Variants of a nanobody against a DUF469 domain-containing protein

Target, a DUF469 domain-containing protein: MATNRSRRLRKKLHIDEFQELGFSVAWRFPEGTSEEQIDQTVDAFINEVIEPNKLAFDGSGYLVWEGLICKQEIGKCTEEHQATVRSWLEGRGFEDVRISELFDVWWD

Starting nanobody, numbered sequentially rather than by an antibody scheme: QLQLVESGGGLVQAGGSLRLSCTASGSAALMGWFRQGPGKEREFVAVISRDGGIIYYVDSVKGRFTISRDNAKNTLYLQMNSLKSEDTAVYYCAAKITYESEKKYWGKGTRVTVSS

Modelled complex:
Amino acid sequence: MATNRSRRLRKKLHIDEFQELGFSVAWRFPEGTSEEQIDQTVDAFINEVIEPNKLAFDGSGYLVWEGLICKQEIGKCTEEHQATVRSWLEGRGFEDVRISELFDVWWD
Amino acid sequence: QLQLVESGGGLVQAGGSLRLSCTASGSAALMGWFRQGPGKEREFVAVISRDGGIIYYVDSVKGRFTISRDNAKNTLYLQMNSLKSEDTAVYYCAAKITYESEKKYWGKGTRVTVSS
């Protein structure tokens, strides 16, 4: 596995504890949802879930949204982060929320 | 199947600049650069998400290297400035078609040599 930190630090440890774990998320807006409603929802997602949990998000879509979530700083997303994201989206009424397992974002 | 072809490597003097390119045969969610110096293990250099909202660099290149991509051309770039002898390596393009995929695609590499 390739290192995700400075060569000296990563070589010293040689273990997965320095992995950058993230996950993907996907959801769908109902047909007829306006662009304004979409923008407001995504802004709320960022302001209420992503930023308070020190996460980063790169997502895009119109009615169908997909994106990558990881930590703002080096670190690992957790199952608690996945649960928080799912709970928020389901609390907004989205029924087909898909969240991947945690995976290494940085690669070996 | 995804094919990745790097270009732009060469010989450059310390303090100089070089721009690497990697053309992919199709779209990919996550793309990045790795490098392997003489007698060393391959190490992470930089990664970029599809729309550039998530970008990471290894500490040793922060402020000197810039990763970018042009999705219309399926091309990944690495602008390398203020090059140092320790940047001498074979640079590899890598990609994942989807973020959660375990399958990683690799190019054959392009050699960068930084002379003093």
């Amino acid at each position: 596995m390739a290192t995700n930190r400075s060569r000296r630090l990563r070589k010293k440890l040689h273990i997965d504890e320095f992995q950058e774990l993230g996950f993907s998320v996907a959801w769908r807006f109902p047909e007829g949802t306006s662009e304004e409603q979409i923008d407001q929802t995504v802004d709320a997602f960022i302001n209420e879930v992503i930023e308070p949990n020190k996460l980063a998000f790169d997502g895009s879509g119109y009615l169908v949204w997909e994106g990558l979530i990881c930590k703002q700083e080096i670190g690992k997303c957790t199952e608690e982060h996945q649960a928080t994201v799912r709970s928020w989206l389901e609390g907004r009424g989205f029924e087909d929320v898909r969240i991947s397992e945690l995976f290494d974002v940085w690669w070996d | 199947q995804l094919q990745l072809v790097e270009s732009g490597g060469g010989l450059v003097q310390a303090g100089g600049s070089l721009r690497l390119s990697c053309t992919a045969s199709g779209s990919a969610a996550l793309m990045g650069w790795f490098r392997q110096g003489p007698g060393k293990e391959r190490e992470f250099v930089a990664v970029i998400s599809r729309d550039g909202g998530i970008i990471y660099y290894v500490d040793s290149v922060k402020g000197r290297f810039t990763i970018s991509r042009d999705n219309a051309k399926n091309t990944l770039y690495l602008q390398m400035n203020s090059l140092k002898s320790e940047d001498t390596a074979v640079y590899y393009c890598a990609a994942k078609i989807t973020y959660e995929s375990e399958k990683k695609y690799w190019g054959k590499g392009t050699r960068v040599t930084v002379s003093s």

All structures and binding outcomes here are computed, and none comes from an experiment.

The mutant L30→I + D51→L + I54→R + Y56→I is predicted to be damaging relative to the starting nanobody, the initial template (the best design so far). Binder I54 lies across target A56, F57, D58, L68 and C70, whereas R54 keeps only C70 and forms a salt bridge with target E20. In the shifted pose, I56 loses the tyrosine's contacts with target C70, K71 and W106. Lost packing may outweigh the new ion pair.

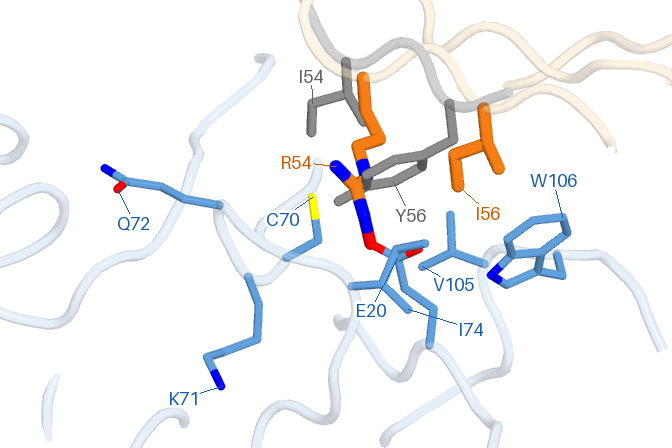
I54→R and Y56→I near target E20, C70 and W106, with old side chains gray, new ones orange and target residues blue. The close-ups each come from a single predicted structure, whose polar contacts are dashed; some don't hold up in repeat predictions, and the text doesn't count them.

R50→W + D51→S + Y99→L + E100→F is also predicted to be damaging. In the template, Y99 rests against target G67, L68 and F103, and E100 hydrogen-bonds to target S24. The mutant cannot be placed reliably, so its contacts offer no explanation.

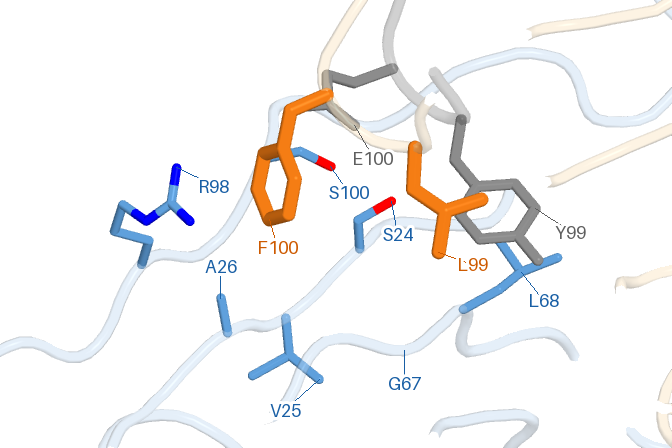
E100→F and Y99→L near target S24, G67 and L68.

A94→Y is predicted to be tolerated, and the template stays. The alanine touches target W107, while the bulkier tyrosine only grazes target V105 and W106. The binder shifts, and its K96 leaves target W107 as its Y56 reaches target I74, perhaps an even exchange.

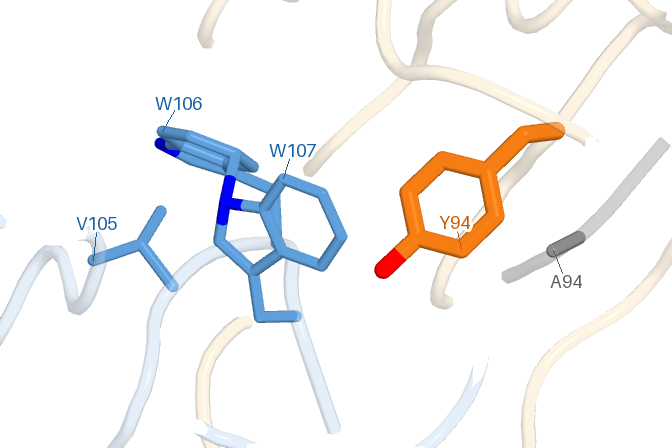
A94→Y beside target V105, W106 and W107.

For I54→L + E100→Y, the predicted effect is severely damaging. The changes affect the packing around target L68 and C70 and the hydrogen bond to target S24, and no reliable complex emerges. Leucine is as hydrophobic as isoleucine, so shape may matter at position 54, but the tyrosine could also be responsible.

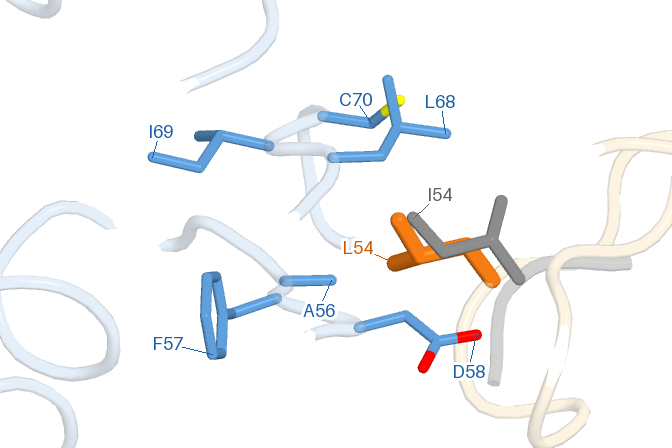
I54→L among target A56, F57, L68 and C70.

K96→A alone is predicted to be severely damaging. Alanine removes a long side chain that lies against target W107, and the binding mode becomes uncertain. Because A94→Y loses the same contact harmlessly, that packing does not fully explain the result.

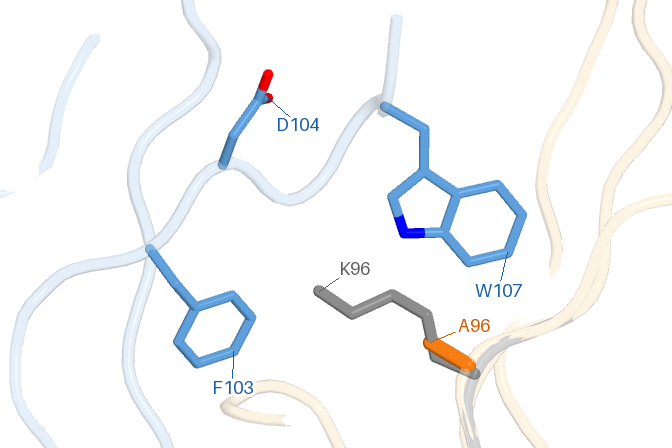
K96→A, overlaid on the template's pose, near target F103, D104 and W107.

Y56→K is predicted to be advantageous and becomes the template. The lysine gives up the ring's packing with target C70 and W106 but keeps the bond to the target's K71 backbone, adding a salt bridge to E20, a bond to the E73 backbone and contact with I74. Charge complementarity plausibly helps. As the pose moves, binder K96 also bonds to the backbone of target D104 and V105, and binder Y99 to target D58.

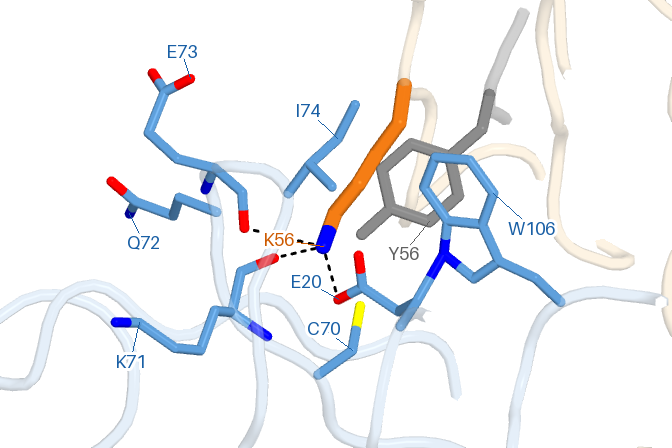
Y56→K near target E20, K71, E73 and I74.

The combination G32→K + K96→V + Y99→L + E100→L is predicted to be highly damaging. In an altered pose, K32 gains hydrogen bonds to the backbone of target V105, W106 and D108, but V96 has no persistent contact. L99 loses the bond to target D58, and L100 only skims the surface around target S24. The loss of K96 may contribute, as K96→A suggests.

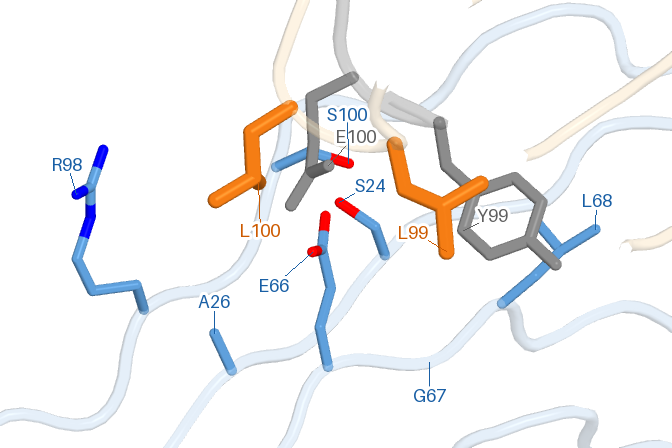
Y99→L and E100→L near target S24, E66 and L68, with the template overlaid on the new pose.

L30→P + R50→S + A94→S + E100→A is predicted to be severely damaging. Template L30 touches target V105, and E100 meets target S24 and F103. Proline may distort its loop and alanine lacks a hydrogen-bonding side chain, but without a dependable pose the cause is unresolved.

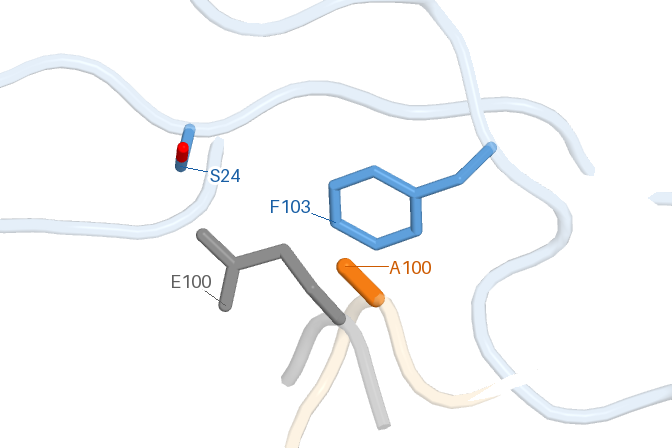
E100→A beside target S24 and F103.

The prediction for R50→N + K104→N is strongly damaging. Position 50 keeps its backbone bond to target D58, and position 104 still only brushes target W107 and D108. Two positive charges are removed, but the contacts do not account for the decline.

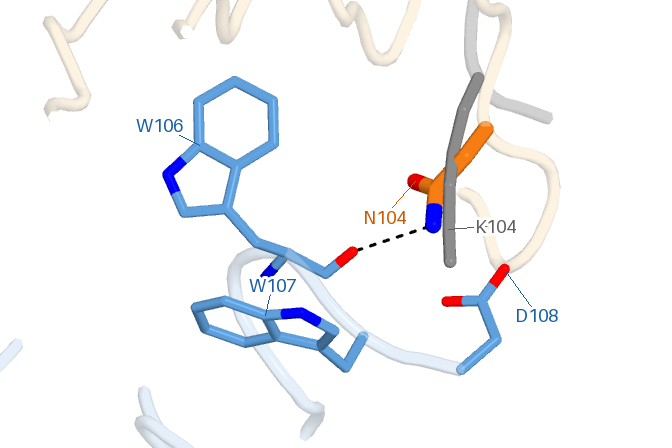
K104→N near target W106, W107 and D108.

S49→E + D51→Y + Y99→I + K104→R is predicted to be severely damaging, with no trustworthy placement. Template S49 and Y99 both hydrogen-bond to target D58. Glutamate would bring a like charge toward that aspartate and isoleucine has no hydroxyl, either of which could hurt.

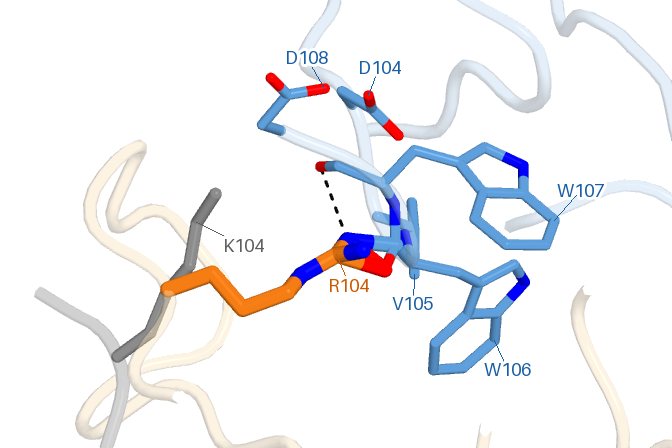
K104→R near target D104 through D108.

L30→M + E100→W is predicted to be damaging. M30 exchanges target V105 for L68 and W106, and W100 spreads over target S24 to A26, E66 and R98 to S100. Binder R50 loses its bond to target D58 and binder Y99 leaves target F103, but other backbone bonds form, so the contacts give no clear reason.

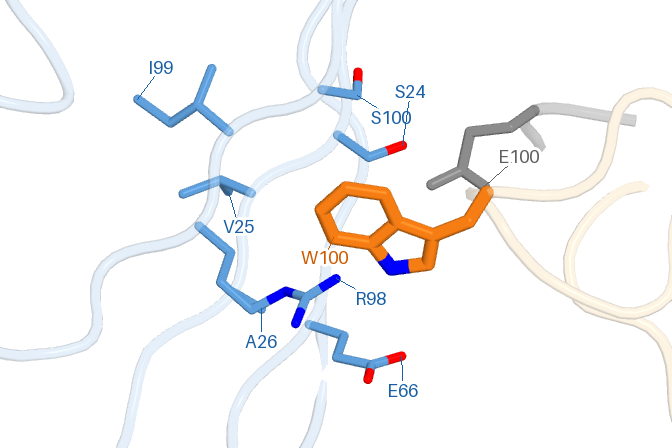
E100→W against target S24, A26, E66 and R98.

Together, K56→R + E100→Q are predicted to be tolerated, and neither is carried forward. Arginine preserves the salt bridge to target E20, while glutamine trades the bond to target S24 for bonds to E66 and R98. These may offset the bonds that binder K96 loses as the pose shifts.

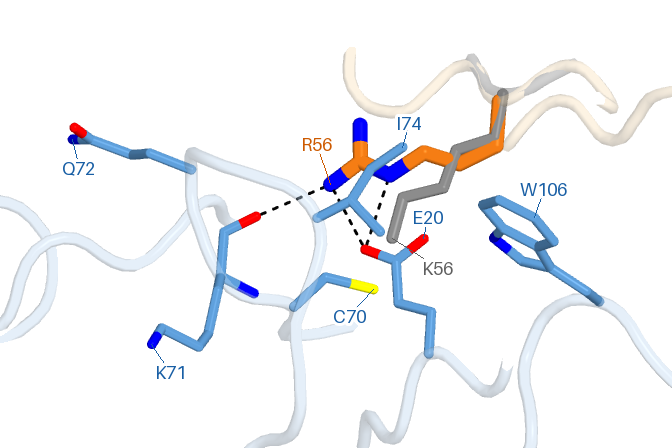
K56→R near target E20, K71 and I74, with the template overlaid on the new pose.

E100→F by itself is predicted to be tolerated, leaving the template unchanged. The ring replaces the side-chain bond to target S24 with broad packing over target S24 to A26, E66, R98 and S100. The binder moves, and its L30 and K96 lose their contacts around target V105, which may cancel the gain.

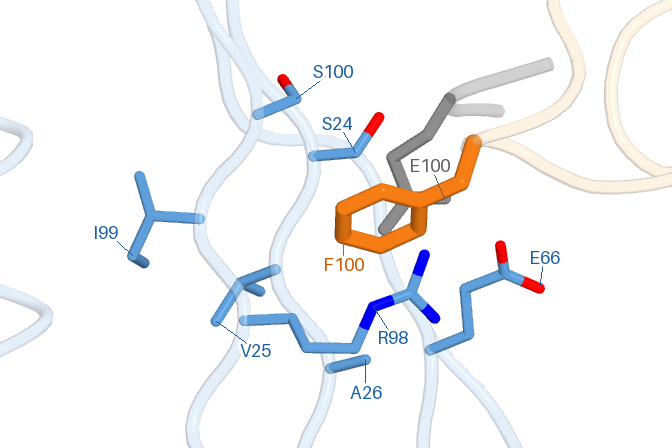
E100→F near target S24, A26 and R98, with the template overlaid on the new pose.

D51→S + I54→Q is predicted to be severely damaging. Serine removes a like charge near target D58, yet the mutant finds no reliable pose. A polar glutamine probably suits the largely nonpolar patch of target A56, L68 and C70 poorly, although that change is not tested alone.

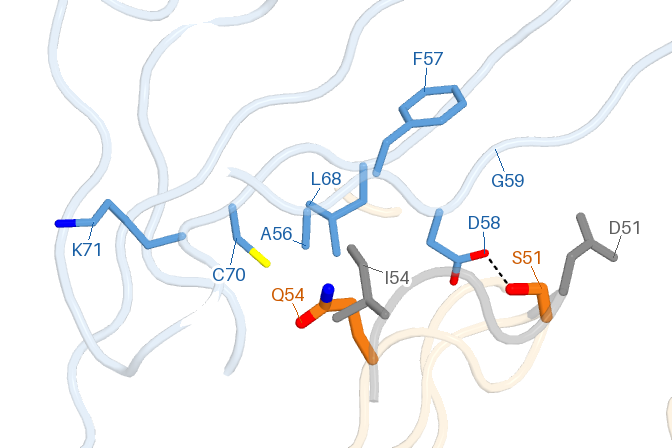
I54→Q and D51→S near target A56, D58, L68 and C70.

D51→L + K56→Y + T98→S + E100→F is predicted to be advantageous, and all four changes enter the template. L51 keeps the backbone bond to target D58 without the repelling charge, and in the shifted pose binder G52 and G53 bond to it too. Y56 replaces the salt bridge to target E20 with a hydrogen bond, S98 gains a bond to target E66, and F100 covers the surface around target A26. Since E100→F alone is neutral, the gain presumably involves the other changes.

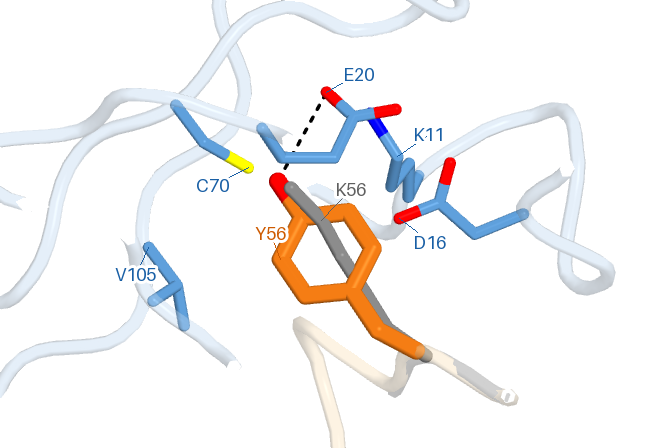
K56→Y near target E20, C70 and V105, with the previous template overlaid on the new pose.

G53→E is predicted to be severely damaging. The glycine backbone bonds to target D58, and with glutamate the complex is no longer modelled confidently. Repulsion between neighbouring carboxylates is a likely cause.

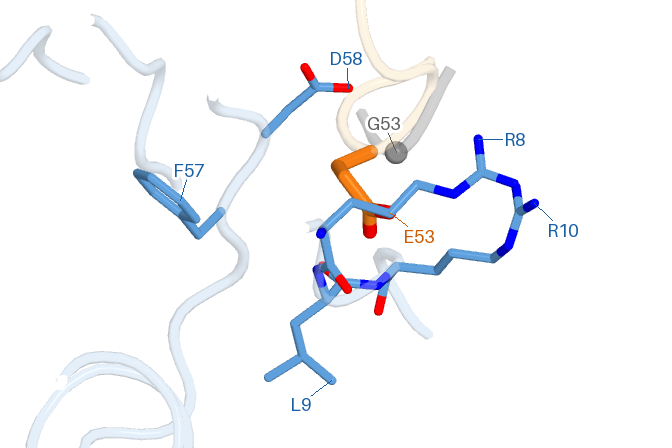
G53→E, overlaid on the template's pose, near target R10, F57 and D58.

The pair L51→Q + G53→R is predicted to be advantageous and becomes the template. Both positions keep their backbone bonds to target D58, and arginine adds packing and a salt bridge there. Binder R50 and Y56 regain bonds to target D58 and K71, respectively, while binder Y99 loses its bond to D58. The contrast with G53→E suggests that charge matters more than size here, although arginine is not tested alone.

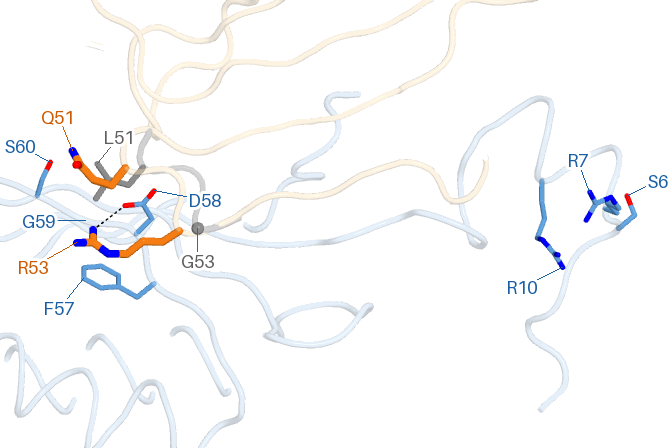
L51→Q and G53→R around target F57, D58 and S60.

With I54→L + Y56→D + S98→R + Y99→F, the predicted effect is severely damaging and the pose is uncertain. Aspartate would put a negative charge where the tyrosine bonds to target E20. The other changes alter residues touching target E66, L68 and C70, so no single cause can be assigned.

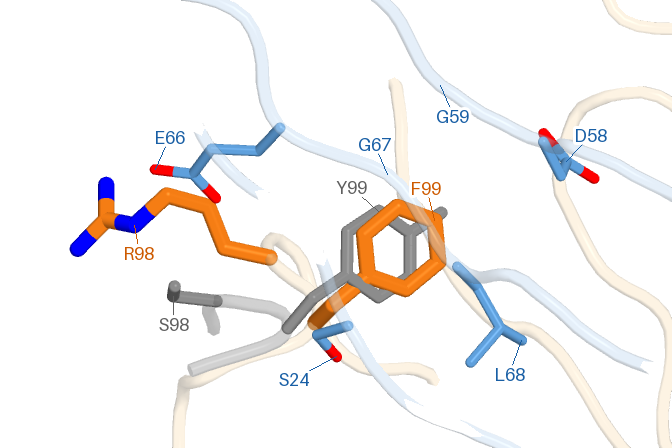
Y99→F and S98→R near target S24, E66 and L68.

Q51→L + E102→D is predicted to be tolerated and is not adopted. Leucine contacts target D58 as glutamine does, and position 102 makes no lasting contact in either form. Binder R50 loses its backbone bond and R53 its salt bridge to target D58, suggesting that neither interaction is essential.

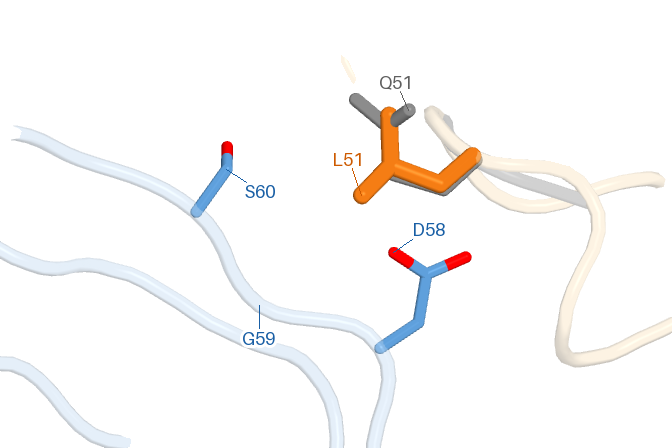
Q51→L beside target D58, G59 and S60.

The best design overall is the starting nanobody with D51→Q + G53→R + T98→S + E100→F. It has a confidently modelled interface and is predicted to be far better than the start.

Final nanobody: QLQLVESGGGLVQAGGSLRLSCTASGSAALMGWFRQGPGKEREFVAVISRQGRIIYYVDSVKGRFTISRDNAKNTLYLQMNSLKSEDTAVYYCAAKISYFSEKKYWGKGTRVTVSS

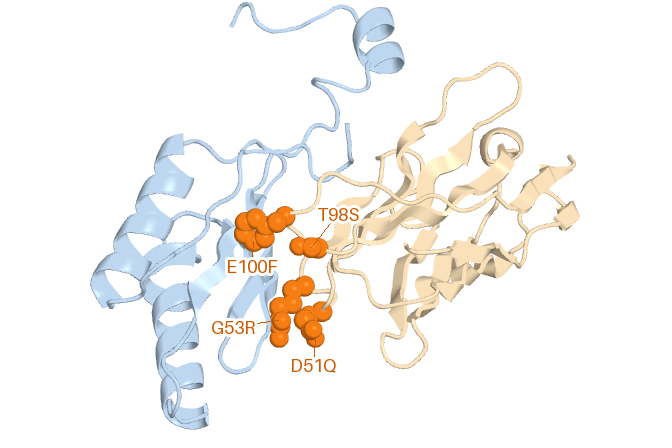
The final complex, with the target pale blue, the binder pale orange and side chains that differ from the start as orange spheres.

The predictions favor a binder whose residues 49 to 53 surround target D58 with hydrogen bonds, mostly from the backbone, with neutral leucine or glutamine at 51 and arginine at 53. They favor isoleucine at 54 against target A56, L68 and C70, and a long hydrogen-bond donor at 56 (tyrosine, lysine or arginine) facing target E20. In the best design, S98 and Y99 engage target E66, F100 covers the strand around target A26 despite bringing no gain alone, and the hydrophobic L30, F34, F44 and V47 meet target W106 or W107.

The predictions disfavor acidic side chains near target D58, most clearly at binder position 53, and possibly near target E20. They also disfavor removing binder K96, although its contacts do not explain why. Every mutant that replaces binder R50, I54 or Y99 is predicted to be damaging, but each carries other changes, so the case for keeping these residues is less direct.